Designing a minibinder for an Aquabacterium nucleotidyltransferase family protein

A leucine stands among small alanines on a helix of the target, a nucleotidyltransferase family protein from Aquabacterium. This helix, a neighbouring strand and their surroundings form the site for a 75-residue minibinder.

Target sequence: MSGQAASSSGRVVGLVLAAGSSRRFGADKRQALLPGGDTLLDTVLRTQRAVLQTVLVVTPLEDDFADQACRRHQALRVPCPQAAQGMGRSLAAGLLAAQALDPSPDAVLLALADMPGVQADTLVALLSRFHATGHAVMPVYLGGPGHPRVLPRGIWPALMALSGDEGARHAVDWRQAEKVDVSDAGVLLDVDTPQDLAALG

Starting binder: MKYKSYDFAELLYEYLEKSLKKQGYSLDEFLEWDPDDEKDLEIFKKVISSFFNLKDTESVKFAFEYFKELVKKER

A model of the two together, with the target as the first chain:
């Protein structure tokens, strides 16, 4: 049997959104290689799996690259048929899949596949704050709020109601989220262009 | 429950198909249902209650549309 009821309030699974557009990158940026030879997606998954036992990865419906990456890192691929409609649809698909897990988790650690610089120590810090408070958690680097973020189960219905059809976000009052000061610049660093990738190397 | 497949779509598809069959429906019948029809939405909500605890109408509608797209692509 799983842990006691008191300890079960903290079960968190990883949720990596990997169905985003690479329009400004000119190619599938998830496959772009970092100086160490890993792809962006491999790097994100390795960090997640170093800390979390279960990681869900939201991808386009047909995605052989992501399927192979999930196999390498023992992550679970979640197809999103509506991925072209925006990140809100990808998030909703991931939250739906999280609810199908047995046992269903108390939160997800939401990470973006285009942010390969986030360190495992940052994930640990965010999870520790969630376990202590039960609230949503975000990292802050030099005053800038970043990713990944812990999203407790209680806010998932509001997040799933987001269509992604408009940029307006009403689901979470981030001003009330627990903020964790970190020394990890990677929480603000997303890769959108080849220049961004070159700057990492 | 242990996950042997790294493609979670197969698990979700199997859950849906099994739950539909338990309620006396087929995937073909499900594809004919309308997410905006109140009766179809209530039937669908009952079908998924065995593996989801979705409480609000918008989340149920999202799941309904999600599964319709998943079933269409897998067939």
């Amino acid at each position: 049997m799983s842990g006691q009821a008191a300890s079960s309030s903290g079960r968190v699974v990883g949720l990596v959104l990997a169905a985003g557009s690479s329009r400004r990158f000119g190619a599938d940026k998830r496959q772009a290689l970092l100086p160490g030879g890993d792809t962006l997606l491999d790097t994100v998954l390795r960090t997640q799996r170093a800390v979390l036992q279960t990681v869900l990865v939201v991808t386009p419906l047909e995605d052989d690259f992501a399927d192979q990456a999930c196999r390498r890192h023992q992550a679970l691929r979640v197809p999103c048929p509506q991925a072209a409609q925006g990140m809100g649809r990808s998030l909703a698909a991931g939250l739906l899949a999280a609810q199908a897990l047995d046992p269903s988790p108390d939160a997800v650690l939401l990470a973006l596949a285009d942010m390969p610089g986030v360190q495992a120590d940052t994930l640990v810090a965010l999870l520790s704050r969630f376990h202590a408070t039960g609230h949503a958690v975000m990292p802050v680097y030099l005053g800038g709020p970043g990713h990944p973020r812990v999203l407790p189960r209680g806010i998932w219905p509001a997040l799933m109601a987001l269509s992604g059809d408009e940029g307006a976000r009403h689901a979470v009052d981030w001003r009330q989220a627990e903020k964790v000061d970190v020394s990890d610049a990677g929480v603000l660093l997303d890769v959108d262009t080849p220049q961004d990738l070159a700057a990492l190397g | 429950m242990k996950y042997k497949s790294y493609d979670f779509a197969e698990l979700l598809y199997e859950y849906l198909e099994k739950s539909l069959k338990k309620q006396g429906y087929s995937l073909d019948e499900f594809l004919e249902w309308d997410p905006d029809d109140e009766k179809d939405l209530e039937i669908f909500k009952k079908v998924i209650s065995s593996f989801f605890n979705l409480k609000d109408t918008e989340s149920v509608k999202f799941a309904f549309e999600y599964f319709k797209e998943l079933v269409k692509k897998e067939r």

That leucine is the target's L96. The binder meets it mainly with helix 4, while its N-terminal stretch runs along the target strand from L76 to P79. Every structure and binding effect here is computed, not measured. Each candidate is built from, and compared with, the best design so far, called the reference.

Q: Is the A9I candidate predicted to bind better than, worse than, or the same as the reference?

A: About the same, so alanine stays. Either side chain at this helix 1 position rests against target P79, and the extra bulk finds no new partner.

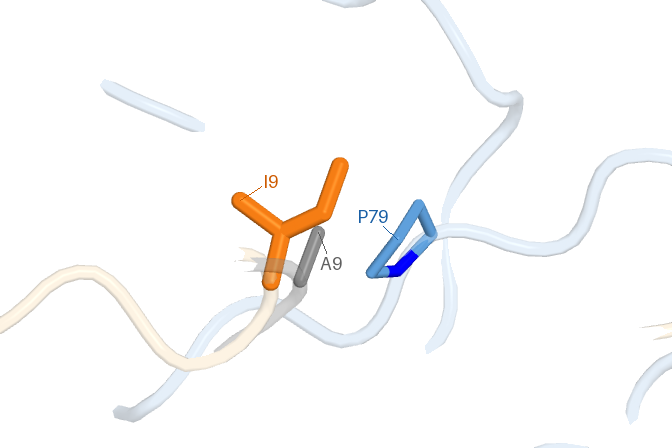
A9I beside target P79, with the old side chain gray, the new one orange and target residues blue. Each close-up shows one of several predicted models, with close polar atoms joined by dashes; the text goes by what most predictions agree on, which may be fewer bonds.

Q: Does F62M make this a better binder in the predictions?

A: No, a worse one. The phenylalanine on helix 4 lies across target R89, A92, A93 and L96, whereas methionine keeps only A92. A flexible chain probably covers this patch less well than a ring, and new contacts elsewhere do not compensate.

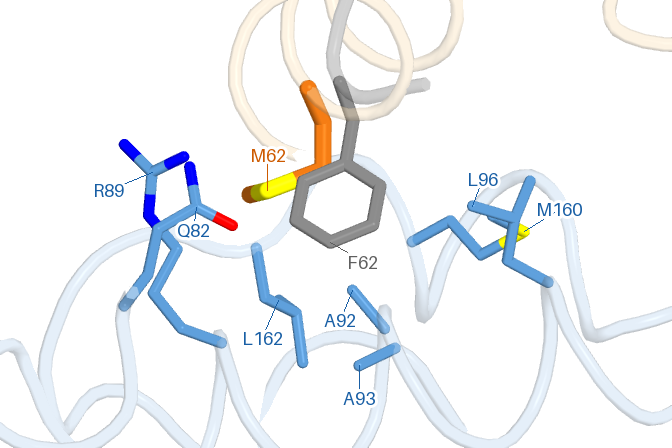
F62M with target R89, A92, A93 and L96.

Q: What is the expected affinity change for D7N?

A: An increase, and this becomes the reference. The loop aspartate forms a salt bridge with target R77 but also sits near the negative D67. Neutral asparagine only grazes them, which suggests that relieving the repulsion is worth more than the bridge.

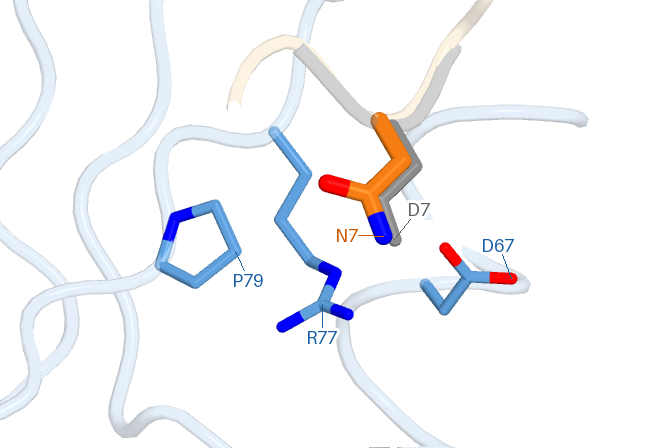
D7N with target D67, R77 and P79.

Q: Which predicted bin does F8N belong in: stronger binder, weaker binder, or no change?

A: Weaker binder, by far. In helix 1, F8 nestles among target L76, V78, A97, A100 and L101, and its backbone hydrogen-bonds to that of R77. With asparagine the binder cannot be placed reliably, plausibly because a small polar group suits this hydrophobic pocket poorly.

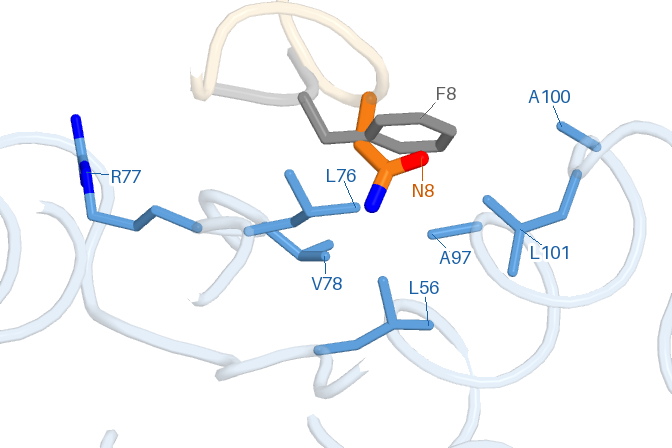
F8N among target L76, V78, A97, A100 and L101.

Q: If a candidate with Y3F and F62S were built, would it be expected to beat the reference?

A: Probably not; it would fall far short. The binder's Y3 leans on target L76 and L101 and hydrogen-bonds to the D102 backbone, while F62 covers the patch around L96. The double mutant has no dependable binding arrangement. Losing the ring at 62 is a reasonable suspect, but the mutations are not tested separately.

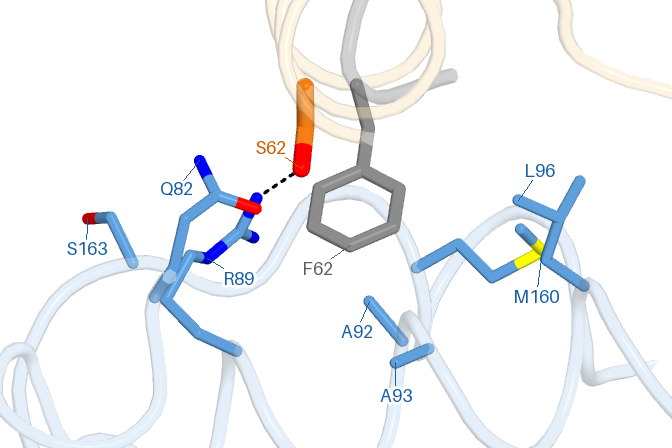
F62S with target R89, A92, A93, L96 and M160.

Q: Is modelled binding better, worse, or the same with E65N?

A: Worse. This helix 4 glutamate only brushes target Q82 and R89, and asparagine brushes just Q82. Such light contacts explain little, though attraction to the positive R89 may be lost.

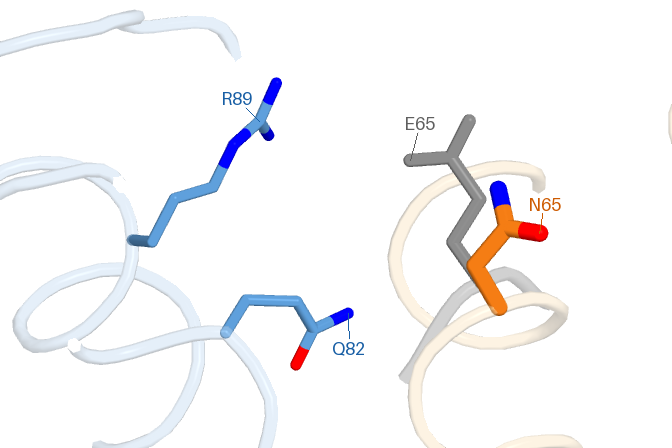
E65N near target Q82 and R89.

Q: Do S5I and N53F together improve predicted binding?

A: No, they make it far worse. Both are loop positions, with 5 skimming target L76 and 53 skimming Q99, before and after. The contacts do not explain the drop or show which mutation causes it.

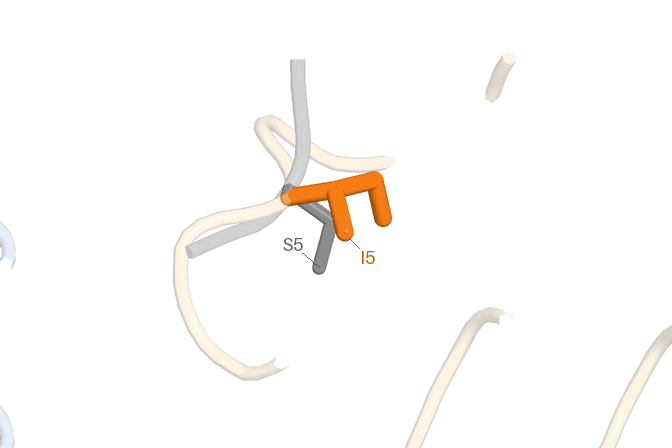
S5I, with no target residue near enough to draw.

Q: What change in affinity is expected from Y66F?

A: A decrease. Both rings, on helix 4, press against target P81, A93 and L96, but only tyrosine hydrogen-bonds to the P79 backbone. Contacts also shift elsewhere, yet the missing hydroxyl is the simplest explanation.

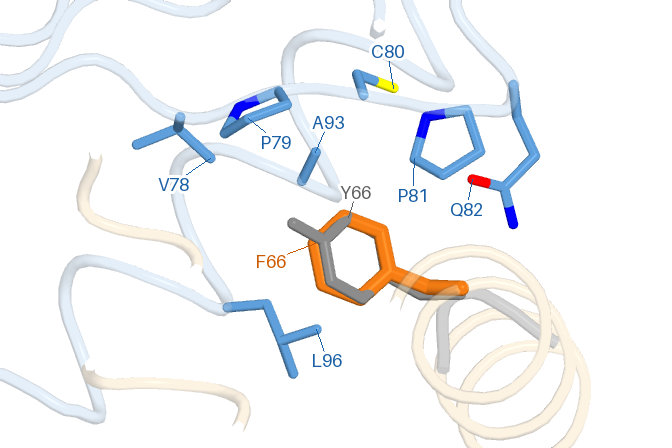
Y66F with target P79, P81, A93 and L96.

Q: Do the predictions sort A63V as a stronger binder, a weaker binder, or no change?

A: A much weaker binder. The alanine on helix 4 sits against target L96, and valine leaves the binder without a trustworthy placement. There may be no room for a branched side chain, and valine also suits helices less well.

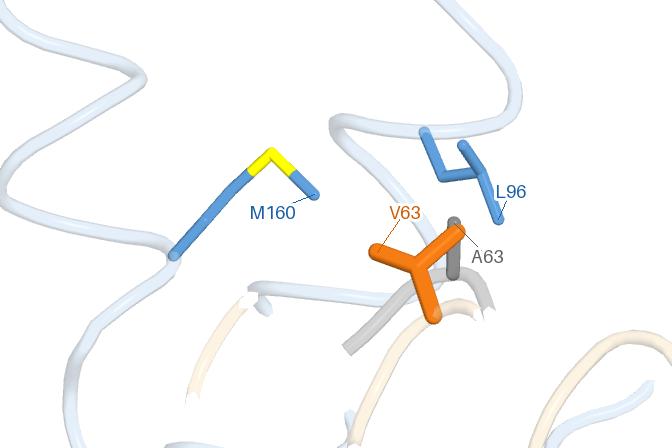
A63V near target L96 and M160.

Q: Assuming Y3L and Y66E were built together, should we expect them to beat the reference?

A: Probably not; they would fall well short, a large loss that leaves no convincing model of the complex. The tyrosines they replace touch target L76 and L101 from position 3, and P81, A93 and L96 from position 66. A charge on that largely nonpolar surface could be costly, but either mutation may contribute.

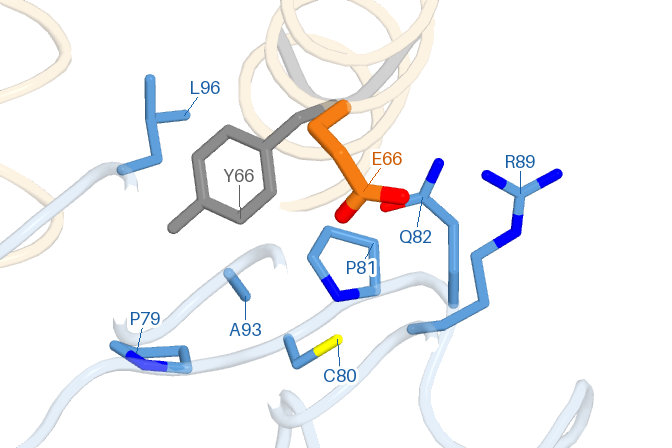
Y66E laid onto the earlier design's pose, with target P79, P81, A93 and L96.

Q: Is A9F computed to be better, worse, or the same for binding?

A: Worse. Phenylalanine keeps alanine's contact with target P79 and adds L61, but the binder's S59 loses touch with target M160. The large ring may nudge the binder out of position.

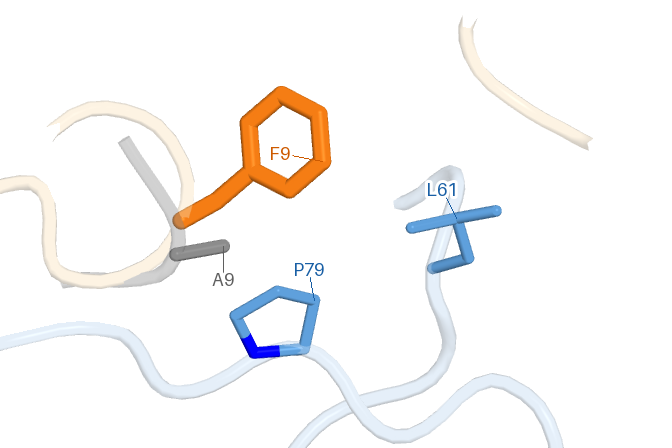
A9F with target L61 and P79.

Q: Does S59D give a better predicted binder?

A: No, a worse one. Serine and aspartate both meet target M160 from helix 4. Elsewhere, binder L54 gains M160 and binder E58 loses target A161. A negative charge is probably a poor neighbour for the nonpolar methionine.

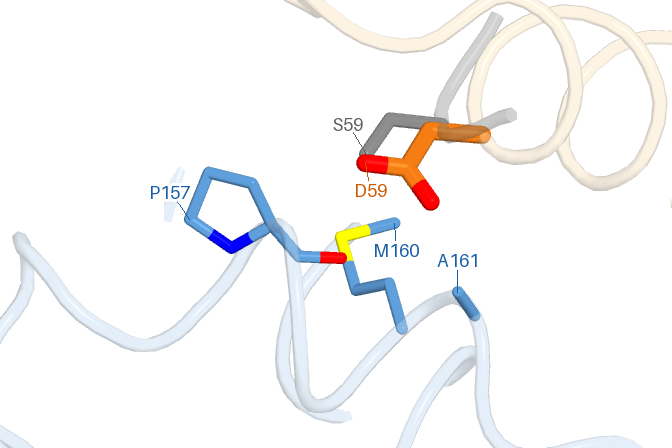
S59D with target P157, M160 and A161.

Q: What is the expected affinity change for Y3M?

A: A decrease. Tyrosine holds this loop against target L76, L101 and the D102 backbone, while methionine makes no lasting contact. The binder's S59 also leaves target M160. Hydrophobic character alone seems insufficient at position 3.

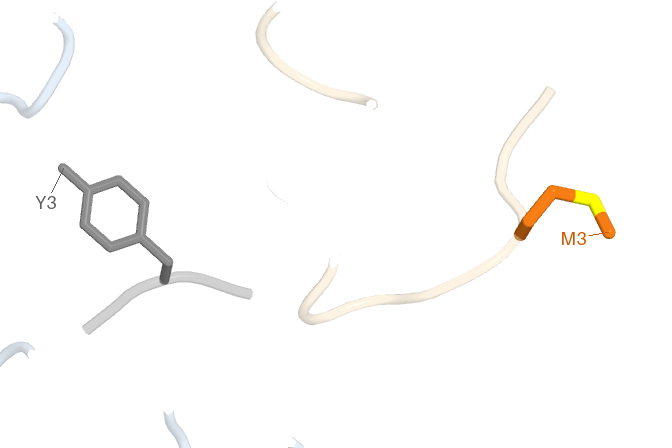
Y3M, with the old binder laid onto the new pose and no target residue near enough to draw.

Q: Where does A9G fall in the predictions: stronger binder, weaker binder, or no change?

A: Stronger binder, so A9G joins D7N in the reference. Alanine rests on target P79, whereas glycine scarcely reaches R77 and P79. With isoleucine even and phenylalanine worse, bulk apparently buys nothing here. Glycine may let the nearby backbone settle more comfortably along the target strand.

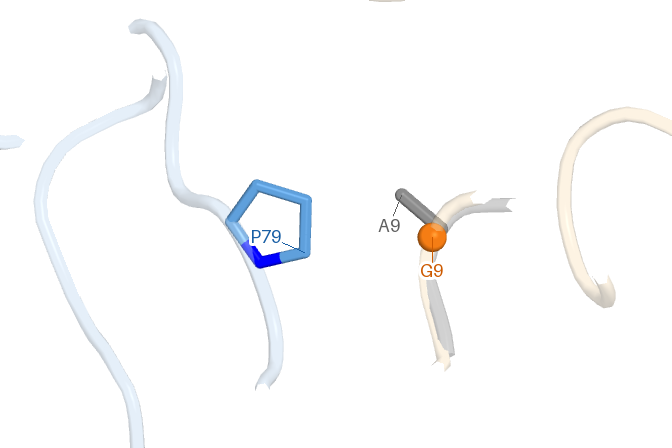
A9G beside target P79.

Q: Would an F8W candidate be expected to outbind the reference?

A: Probably not; it would fall short. Tryptophan keeps phenylalanine's contacts and adds target V78 and a hydrogen bond to the A97 backbone. Those contacts do not account for the loss, though the larger ring may strain the fit.

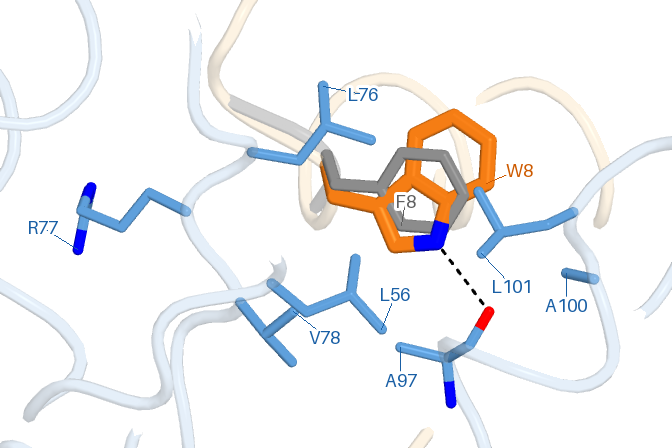
F8W among target L76, V78, A97, A100 and L101.

Q: With F52A and S59Q, is predicted binding better, worse, or the same?

A: Better, and both mutations enter the reference. At loop position 52, alanine gives up target L96 but keeps Q99 and A100. At 59, glutamine keeps M160 and also reaches P157. A longer uncharged side chain may suit that edge, but neither mutation can be credited alone.

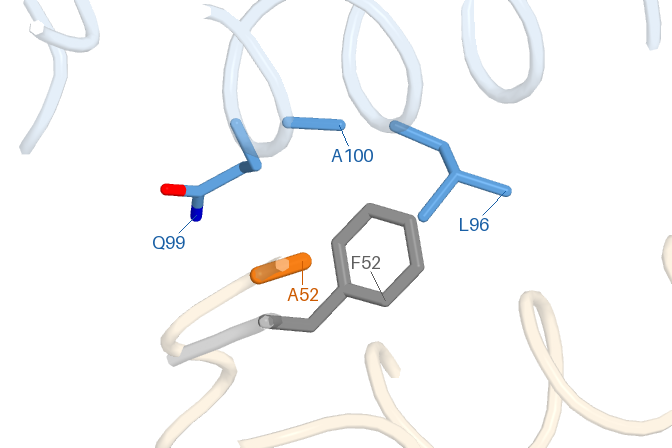
F52A with target L96, Q99 and A100.

Q: Does E69A improve the binder's modelled affinity?

A: No, it is about the same, and the reference stands. The helix 4 glutamate touches target P81 and Q82. Alanine keeps P81, and binder L54 picks up target L96, so the Q82 contact looks dispensable or easily offset.

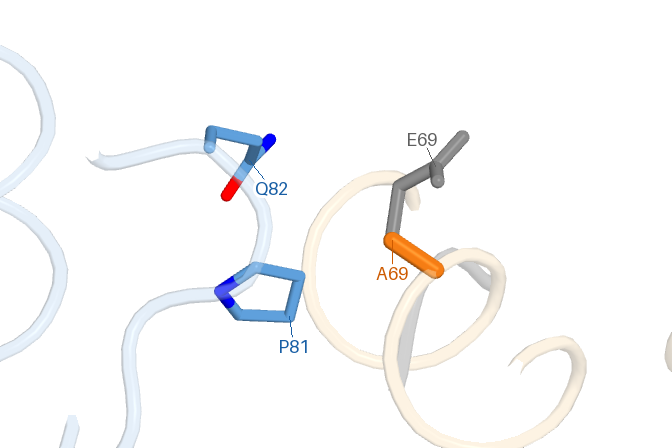
E69A with target P81 and Q82.

Q: What affinity change is expected when F8A is combined with E58S?

A: A large decrease. Alanine at 8 keeps the backbone bond to target R77 and touches V78, but abandons L76, A97, A100 and L101. Serine at 58, in helix 4, loosens the contact with target A161. Other links go too, including binder E65's salt bridge to R89. The emptied pocket is the likelier cause, given F8N, although this pair does not isolate it.

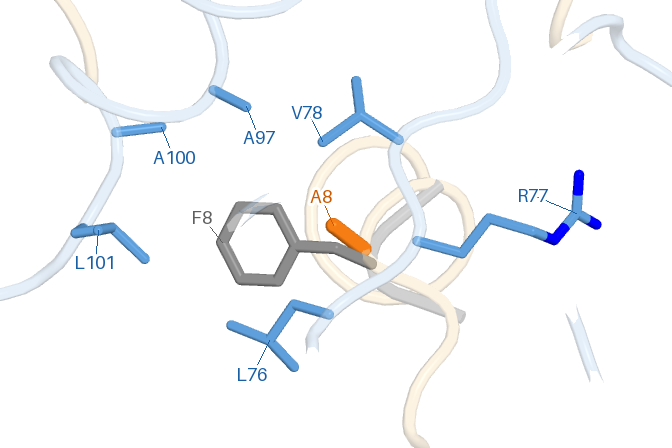
F8A among target L76, R77, V78, A97, A100 and L101.

The best design carries D7N, A9G, F52A and S59Q. It is predicted to bind far better than the starting binder, and its interface is modelled with confidence.

Final binder: MKYKSYNFGELLYEYLEKSLKKQGYSLDEFLEWDPDDEKDLEIFKKVISSFANLKDTEQVKFAFEYFKELVKKER

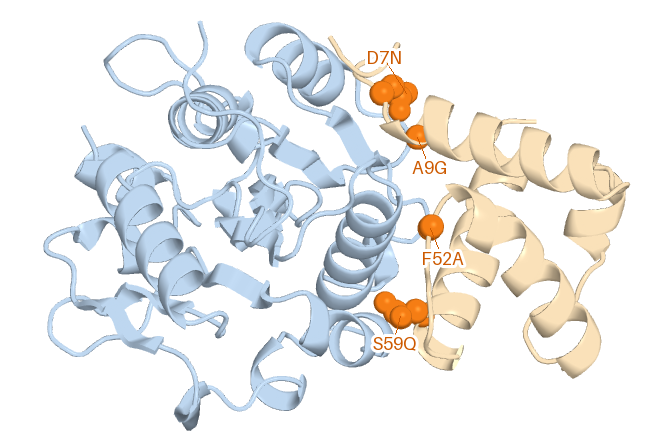
The final complex, with the target pale blue, the binder pale orange and the changed side chains as orange spheres.

The predictions favor an interface carried by aromatic side chains. Along the target strand, they prefer tyrosine at binder position 3 and phenylalanine at 8, with the backbones of 6 and 8 bonded to target R77. Around target L96, they prefer phenylalanine at 62, a small alanine at 63, and tyrosine at 66 with its hydrogen bond to the P79 backbone.

Around that core they favor neutral asparagine at 7, glycine at 9, glutamate at 65 near target R89, and alanine at 52 paired with glutamine at 59, while 69 accepts glutamate or alanine. They disfavor shrinking or enlarging the side chain at 8, a ring at 9, branching at 63, negative charge at 7 or 59, and methionine in place of the rings at 3 and 62.